# Nanobody substitutions against a ubiquitin related modifier 1 family protein

A glutamine on a target helix stood out at this site, because the starting nanobody met it with every CDR and with its framework. The target was a ubiquitin related modifier 1 family protein from Ruminiclostridium papyrosolvens. Nothing here was measured: every structure and every effect on binding was predicted.

Target sequence: MVNVEVSKAICDIGTRQIENSNITISEMLNLLSQESEVFRRNVFTEENEISSHILIFVNSSDYRAKGGADYVLNDNDDIKILALLGGG

Starting nanobody: QVQLQESGGGLVQAGGSLRLSCAASGSTSSIKTYGWYRQAPGKQRELVAVILNTGIMYADSVKGRFTISRDNAKNTVYLQMDSLRPEDTAVYYCNANTGVGRGEKYWGQGTQVTVSS

Modelled complex:
């Protein structure tokens, strides 16, 4: 089971759990987008790329250090999704 | 070019079980995500469960009681609903999506689930 925490700066999802991991970060973002249109609009650009204003941490490490959006989730991973203030 | 047909709804006593089915037809190979949503009278439609690849996410209110699964050979998604409560009374909708955001979204017509106490 994977725990995902979404910053309130992005949307009101809060905390979610993903069962039967073995999906990628990209696929996880798709799951969350099914629940919240606000999440989808804030996280993805018009080109369906992850916005440069979004930070994703896997067990306190930036996901890009773990291979980026293709990182495959493992059981007991803790995911935090945050929004940068300003800039991109 | 995707059609979704729900079945399995009905009237059940609290504590009982129902299994919903959603048969997908048409261009089903393009589907990325299946989900179940529900809408009670006077309330907004809410996510119940969603499956993408092997990953599954549930609403907190149904976790531990409901199970989503799929049979890819039959292009069918199931929602096993156990320990039903009157608060689970709603129209349940099957949903399918072909992509993130900009993909096509498909909905079934819904099936009524009524849980009496």
């Amino acid at each position: 089971m994977v725990n995902v925490e979404v910053s309130k700066a992005i949307c009101d999802i809060g905390t979610r759990q993903i069962e039967n991991s073995n999906i990628t970060i990209s696929e996880m973002l798709n799951l969350l987008s099914q629940e919240s249109e606000v999440f989808r609009r804030n996280v993805f650009t018009e080109e369906n790329e992850i916005s440069s204003h979004i930070l994703i941490f896997v067990n306190s490490s930036d996901y890009r250090a773990k291979g980026g959006a293709d990182y495959v989730l493992n059981d007991n991973d803790d995911i935090k999704i945050l929004a940068l203030l300003g800039g991109g | 070019q995707v059609q979704l047909q729900e079945s399995g709804g009905g009237l059940v006593q609290a504590g009982g079980s129902l299994r919903l089915s959603c048969a997908a037809s048409g261009s089903t190979s393009s589907i990325k995500t299946y989900g179940w949503y529900r809408q009670a009278p006077g309330k907004q439609r809410e996510l119940v469960a969603v499956i993408l690849n092997t990953g599954i996410m549930y609403a907190d209110s149904v976790k531990g009681r409901f199970t989503i699964s799929r049979d890819n050979a039959k292009n069918t998604v199931y929602l096993q609903m156990d320990s039903l409560r009157p608060e689970d009374t709603a129209v349940y909708y099957c949903n399918a999506n072909t992509g993130v955001g900009r993909g096509e979204k498909y909905w079934g017509q819904g099936t009524q689930v009524t849980v009496s106490s």

Numbering runs sequentially along each chain and follows no antibody scheme. Besides surrounding that glutamine, Gln34, the nanobody laid CDR2 against target Leu31 and Leu32 and paired its backbone with the target strand at Glu19. Each mutant was made from the parent sequence, meaning the best design up to that point.

## Mutant 1

Gly101 to Val with Arg102 to Phe, both in CDR3, was predicted to impair binding. The old residues only grazed the target, whereas both new ones lay against target Asn48, and Val101 also reached target Phe44. However, binder Thr33 left target Gln34, and binder Thr54 lost its hydrogen bond to target Asn20. These losses may have outweighed the new packing.

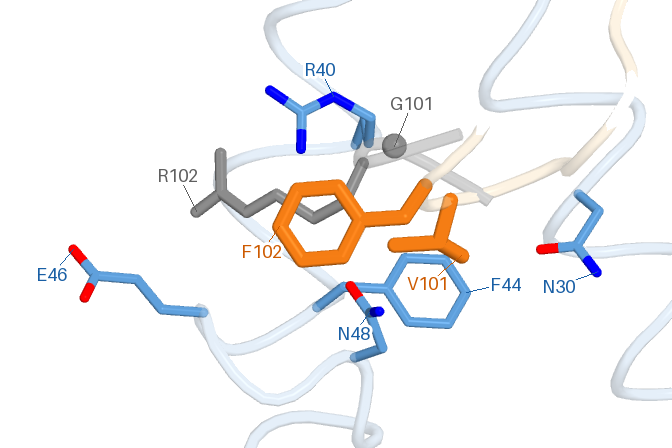
Gly101 to Val and Arg102 to Phe, with old side chains in gray, new ones in orange, and target residues including Arg40, Phe44 and Asn48 in blue. These views use one predicted model apiece and draw its polar contacts as dashes; some don't hold up in repeat predictions, and the text doesn't count them.

## Mutant 2

Leu52 to Phe, in CDR2, was predicted to improve binding and was carried forward. Leucine had touched target Glu27 and Leu31. In a shifted pose, phenylalanine met target Ile18, Ile23 and Leu31, a nonpolar patch that probably suited the larger ring. Binder Met57 also reached target Ile18, and the hydrogen bonds around target Gln34 rearranged.

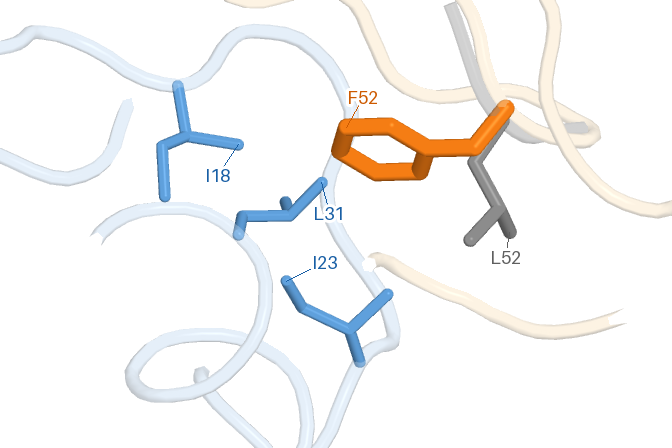
Leu52 to Phe beside target Ile18, Ile23 and Leu31, with the old binder overlaid on the new pose.

## Mutant 3

Met57 to Leu, in CDR2, was predicted to impair binding severely. Methionine had rested against target Arg16 and Ile18. The mutant could not be placed reliably on the target, leaving no new contacts to interpret. Perhaps branched leucine could not follow the path of the longer, flexible methionine.

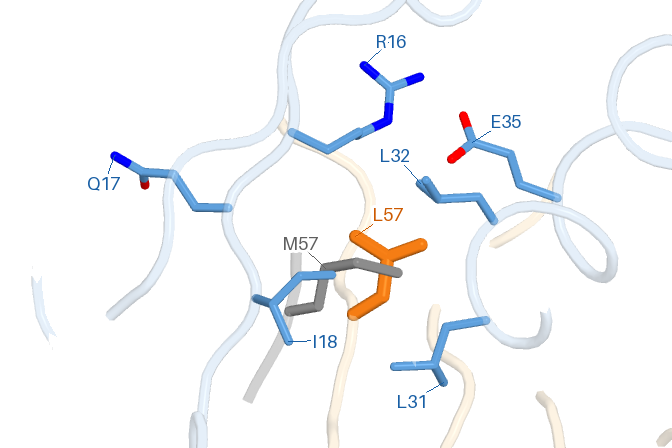
Met57 to Leu among target Arg16, Ile18, Leu31 and Leu32.

## Mutant 4

Together, the CDR3 substitutions Gly99 to Ser and Gly101 to Pro were predicted to improve binding, and both entered the parent sequence. Gly101 had only brushed the target helix, while proline settled against its Asn30, Ser33 and Gln34. Position 99 went from no stable contact to a faint one with target Gln34, to which binder Thr33 gained a hydrogen bond. Proline may have added surface and stiffened the loop, but neither substitution was tested alone here.

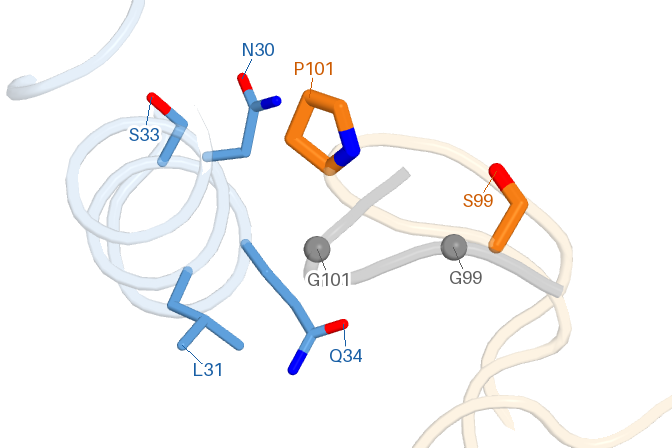
Gly99 to Ser and Gly101 to Pro near target Asn30, Leu31, Ser33 and Gln34.

## Mutant 5

Arg102 to Gln, in CDR3, left predicted binding essentially unchanged, and arginine stayed. It had formed a salt bridge with target Glu37 while lying against the like-charged target Arg40. Glutamine kept only the Arg40 contact, so the removal of an attraction and a repulsion may have balanced out.

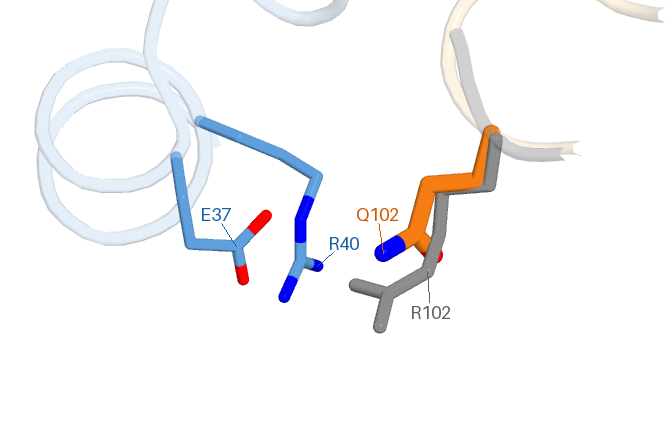
Arg102 to Gln opposite target Glu37 and Arg40.

## Mutant 6

Val100 to Ala, in CDR3, was predicted to impair binding. Valine had spanned target Asn30, Leu31 and Gln34, but alanine reached only Asn30. It was probably too small to cover this face of the helix, and a new contact between binder Pro101 and target Arg40 did not compensate.

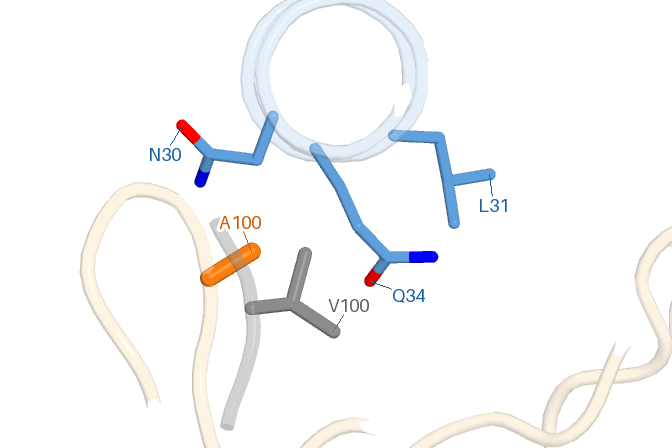
Val100 to Ala against target Asn30, Leu31 and Gln34.

## Mutant 7

Changing Pro101 to Leu in CDR3 was predicted to impair binding. Of proline's contacts with target Asn30, Ser33 and Gln34, leucine retained only the first, and neighbouring binder Val100 also lost Gln34. The compact ring apparently fitted the helix better than a longer nonpolar chain.

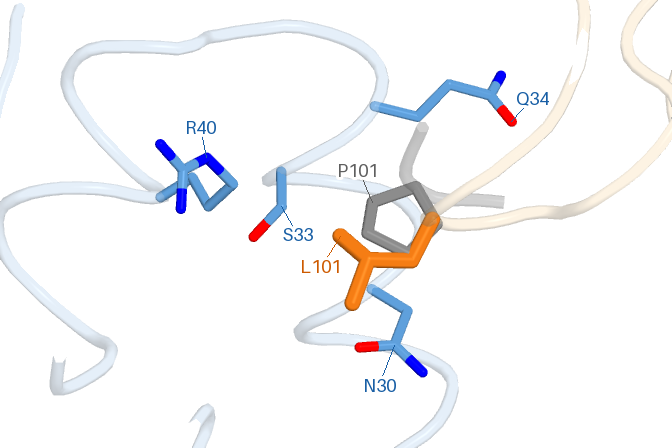
Pro101 to Leu with target Asn30, Ser33, Gln34 and Arg40.

## Mutant 8

For Val100 to Met, in CDR3, the prediction was impaired binding. Methionine kept valine's contacts with target Asn30 and Leu31 but missed Gln34. Since a smaller and a longer side chain both did worse, valine's short, branched shape seemed to matter.

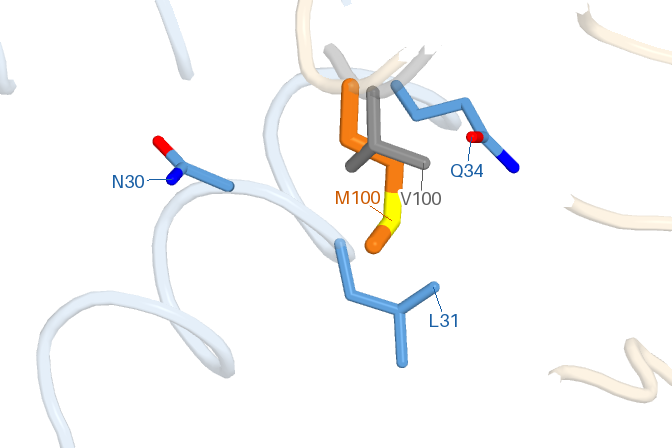
Val100 to Met beside target Asn30, Leu31 and Gln34.

## Mutant 9

Gly55 to Val, in CDR2, was predicted to improve binding and joined the parent sequence. Glycine had skimmed target Glu19 and Asn20, whereas valine lay against target Ile23, taking over that contact from binder Phe52. Better cover of this nonpolar side chain may explain the gain, which came even though binder Val100 lost target Gln34.

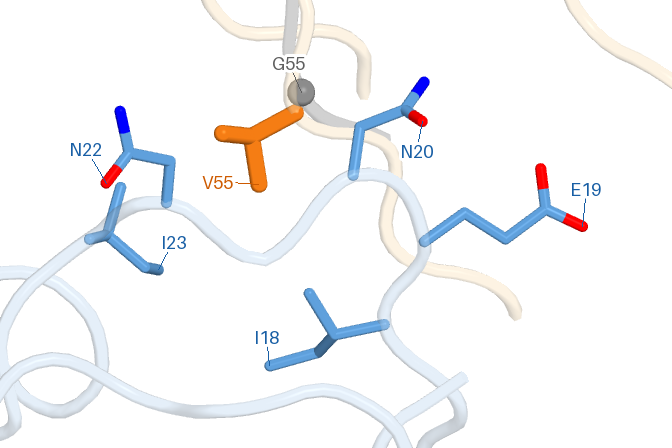
Gly55 to Val near target Glu19, Asn20 and Ile23.

## Mutant 10

Pro101 to Leu, now in the parent sequence carrying Val55, was again predicted to impair binding. Proline had touched target Asn30 and Ser33, and leucine touched only Asn30. The backbones of binder Ser99 and Val100 gained hydrogen bonds to target Gln34, but these apparently could not replace proline's fit.

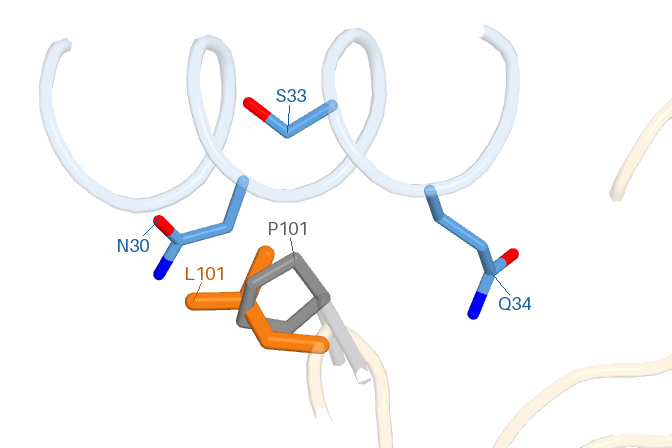
Pro101 to Leu against target Asn30, Ser33 and Gln34.

## Mutant 11

Thr33 to Ile in CDR1, with Asn97 to Gly in CDR3, was predicted to impair binding greatly. Both original residues had leaned on target Gln34, and threonine had hydrogen-bonded to it. No dependable pose emerged for the mutant. Removing the amide's polar partners was a plausible cause, though the two substitutions could not be separated.

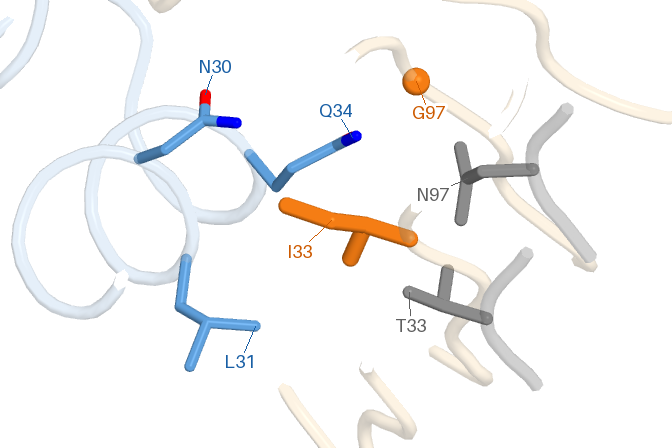
Thr33 to Ile and Asn97 to Gly around target Asn30, Leu31 and Gln34.

## Mutant 12

The CDR2 pair Ile56 to Asn and Ala59 to Tyr was predicted to impair binding sharply. Asparagine preserved isoleucine's backbone pairing with target Glu19 and added a hydrogen bond to it. Tyrosine, like alanine, hardly reached target Arg16. Elsewhere, binder Leu47 lost target Arg16 and binder Phe52 regained target Ile23. These modest changes did not explain so large a drop.

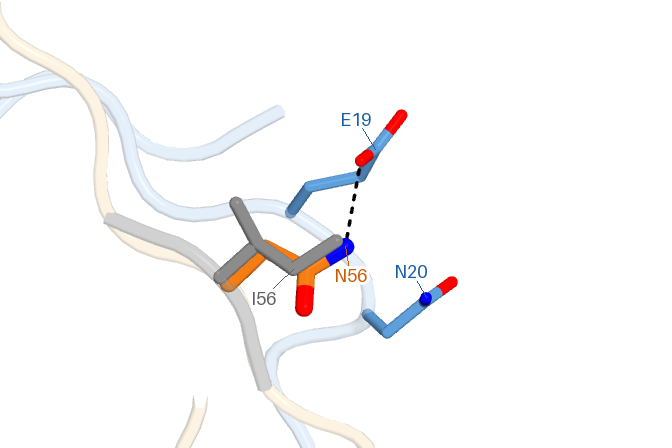
Ile56 to Asn alongside target Glu19 and Asn20.

## Mutant 13

With Val50 to Met in CDR2 and Pro101 to Ala in CDR3, predicted binding stayed about level, and neither was kept. Valine had scarcely touched target Gln34, while methionine lay against both it and target Leu31. Alanine kept proline's contact with target Asn30 but lost Ser33. A gain at one position may have offset a loss at the other.

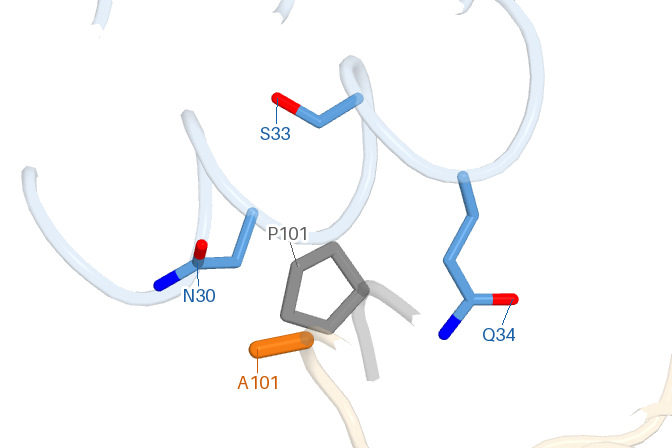
Pro101 to Ala beside target Asn30, Ser33 and Gln34.

## Mutant 14

Combining Val100 to Ala with Pro101 to Val in CDR3 was predicted to impair binding heavily. Position 100 lost target Leu31 and position 101 lost target Ser33, leaving both on Asn30 alone. The drop exceeded that for Val100 to Ala in an earlier parent sequence, suggesting that both positions helped seat the loop.

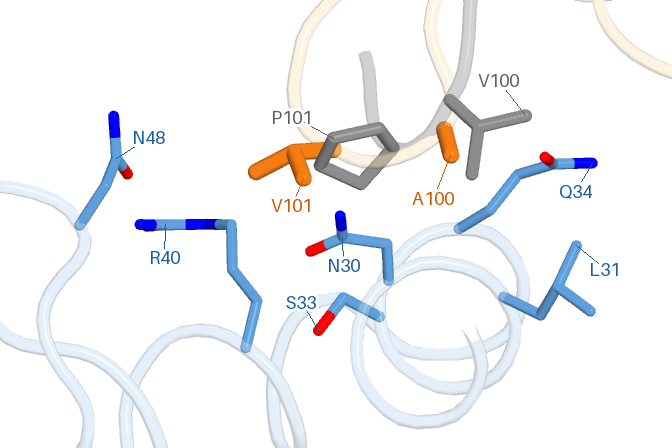
Val100 to Ala and Pro101 to Val near target Asn30, Leu31, Ser33 and Gln34.

## Mutant 15

Val55 to Gly in CDR2 and Pro101 to Gly in CDR3, both returns to the starting residue, were predicted to impair binding severely. Position 55 lost target Ile23, and position 101 traded its packing against target Asn30 and Ser33 for a backbone hydrogen bond to target Gln34. Binder Thr33 also let go of that glutamine. The glycines probably both removed contact surface and loosened the loops.

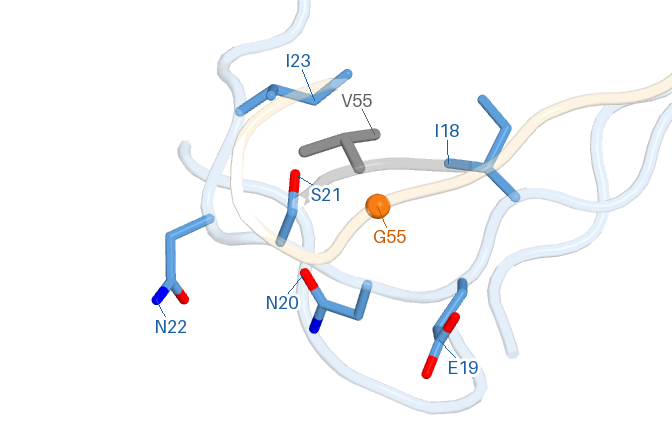
Val55 to Gly with target Glu19, Ser21 and Ile23.

## Mutant 16

Val100 to His, in CDR3, brought a large predicted impairment of binding. Valine had covered target Asn30 and Leu31, but histidine found no stable contact. Binder Pro101 also lost target Ser33, and binder Asp60 lost target Thr15. The ring was probably too bulky or too polar for the space beside Leu31.

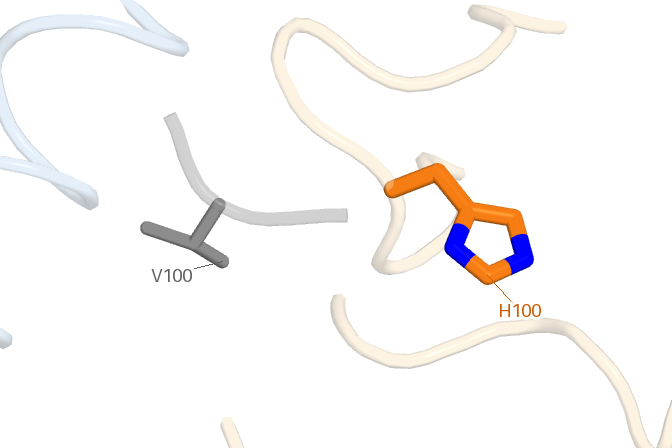
Val100 to His, with the old binder overlaid on the new pose and no target residue near enough to draw.

## Mutant 17

Thr33 to Val, in CDR1, was predicted to impair binding. Threonine had both packed against and hydrogen-bonded to target Gln34, which valine only grazed. Because valine has nearly the same shape, with a methyl in place of the hydroxyl, the hydroxyl probably mattered. A new hydrogen bond from binder Asn97 to Gln34 did not make up the loss.

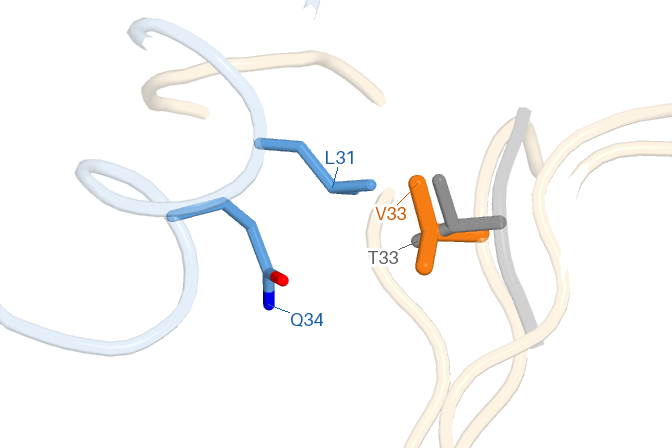
Thr33 to Val next to target Leu31 and Gln34.

## What the predictions favored

The best design was mutant 9, carrying Leu52 to Phe, Gly55 to Val, Gly99 to Ser and Gly101 to Pro. It was predicted to bind far better than the starting nanobody, with a confidently modelled interface.

Final sequence: QVQLQESGGGLVQAGGSLRLSCAASGSTSSIKTYGWYRQAPGKQRELVAVIFNTVIMYADSVKGRFTISRDNAKNTVYLQMDSLRPEDTAVYYCNANTSVPRGEKYWGQGTQVTVSS

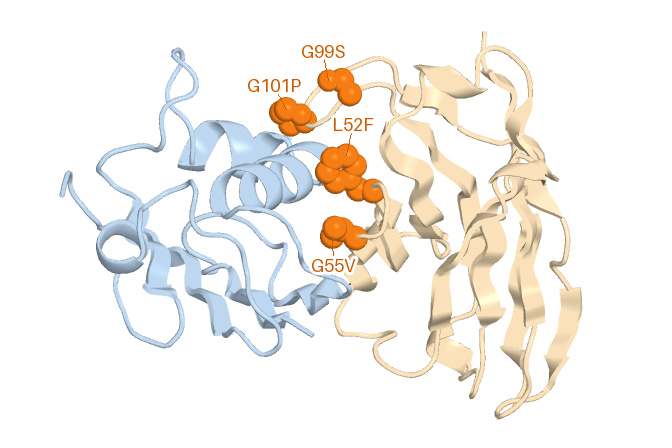
The whole final complex, with the target in pale blue, the binder in pale orange and the side chains that differ from the start as orange spheres.

The predictions favored a CDR2 that covered the target's nonpolar patch, with aromatic Phe52 on target Leu31, Val55 on target Ile23, and flexible Met57 across target Arg16, Ile18, Leu31 and Leu32. Alongside, binder Ile56 and Tyr58 paired backbones with target Glu19 and Gln17. On the target helix, the predictions favored compact side chains: Val100 against target Asn30 and Leu31, Pro101 against target Asn30 and Ser33, and the hydroxyl of Thr33 for target Gln34. Binder position 102 accepted arginine or glutamine.

In the binder, they disfavored leucine at 57 or 101, valine at 33, and alanine, methionine or histidine at 100. Asn56 with Tyr59, and glycines at 55 and 101, were disfavored as pairs. Added hydrogen bonds did not by themselves improve predicted binding when close packing was lost.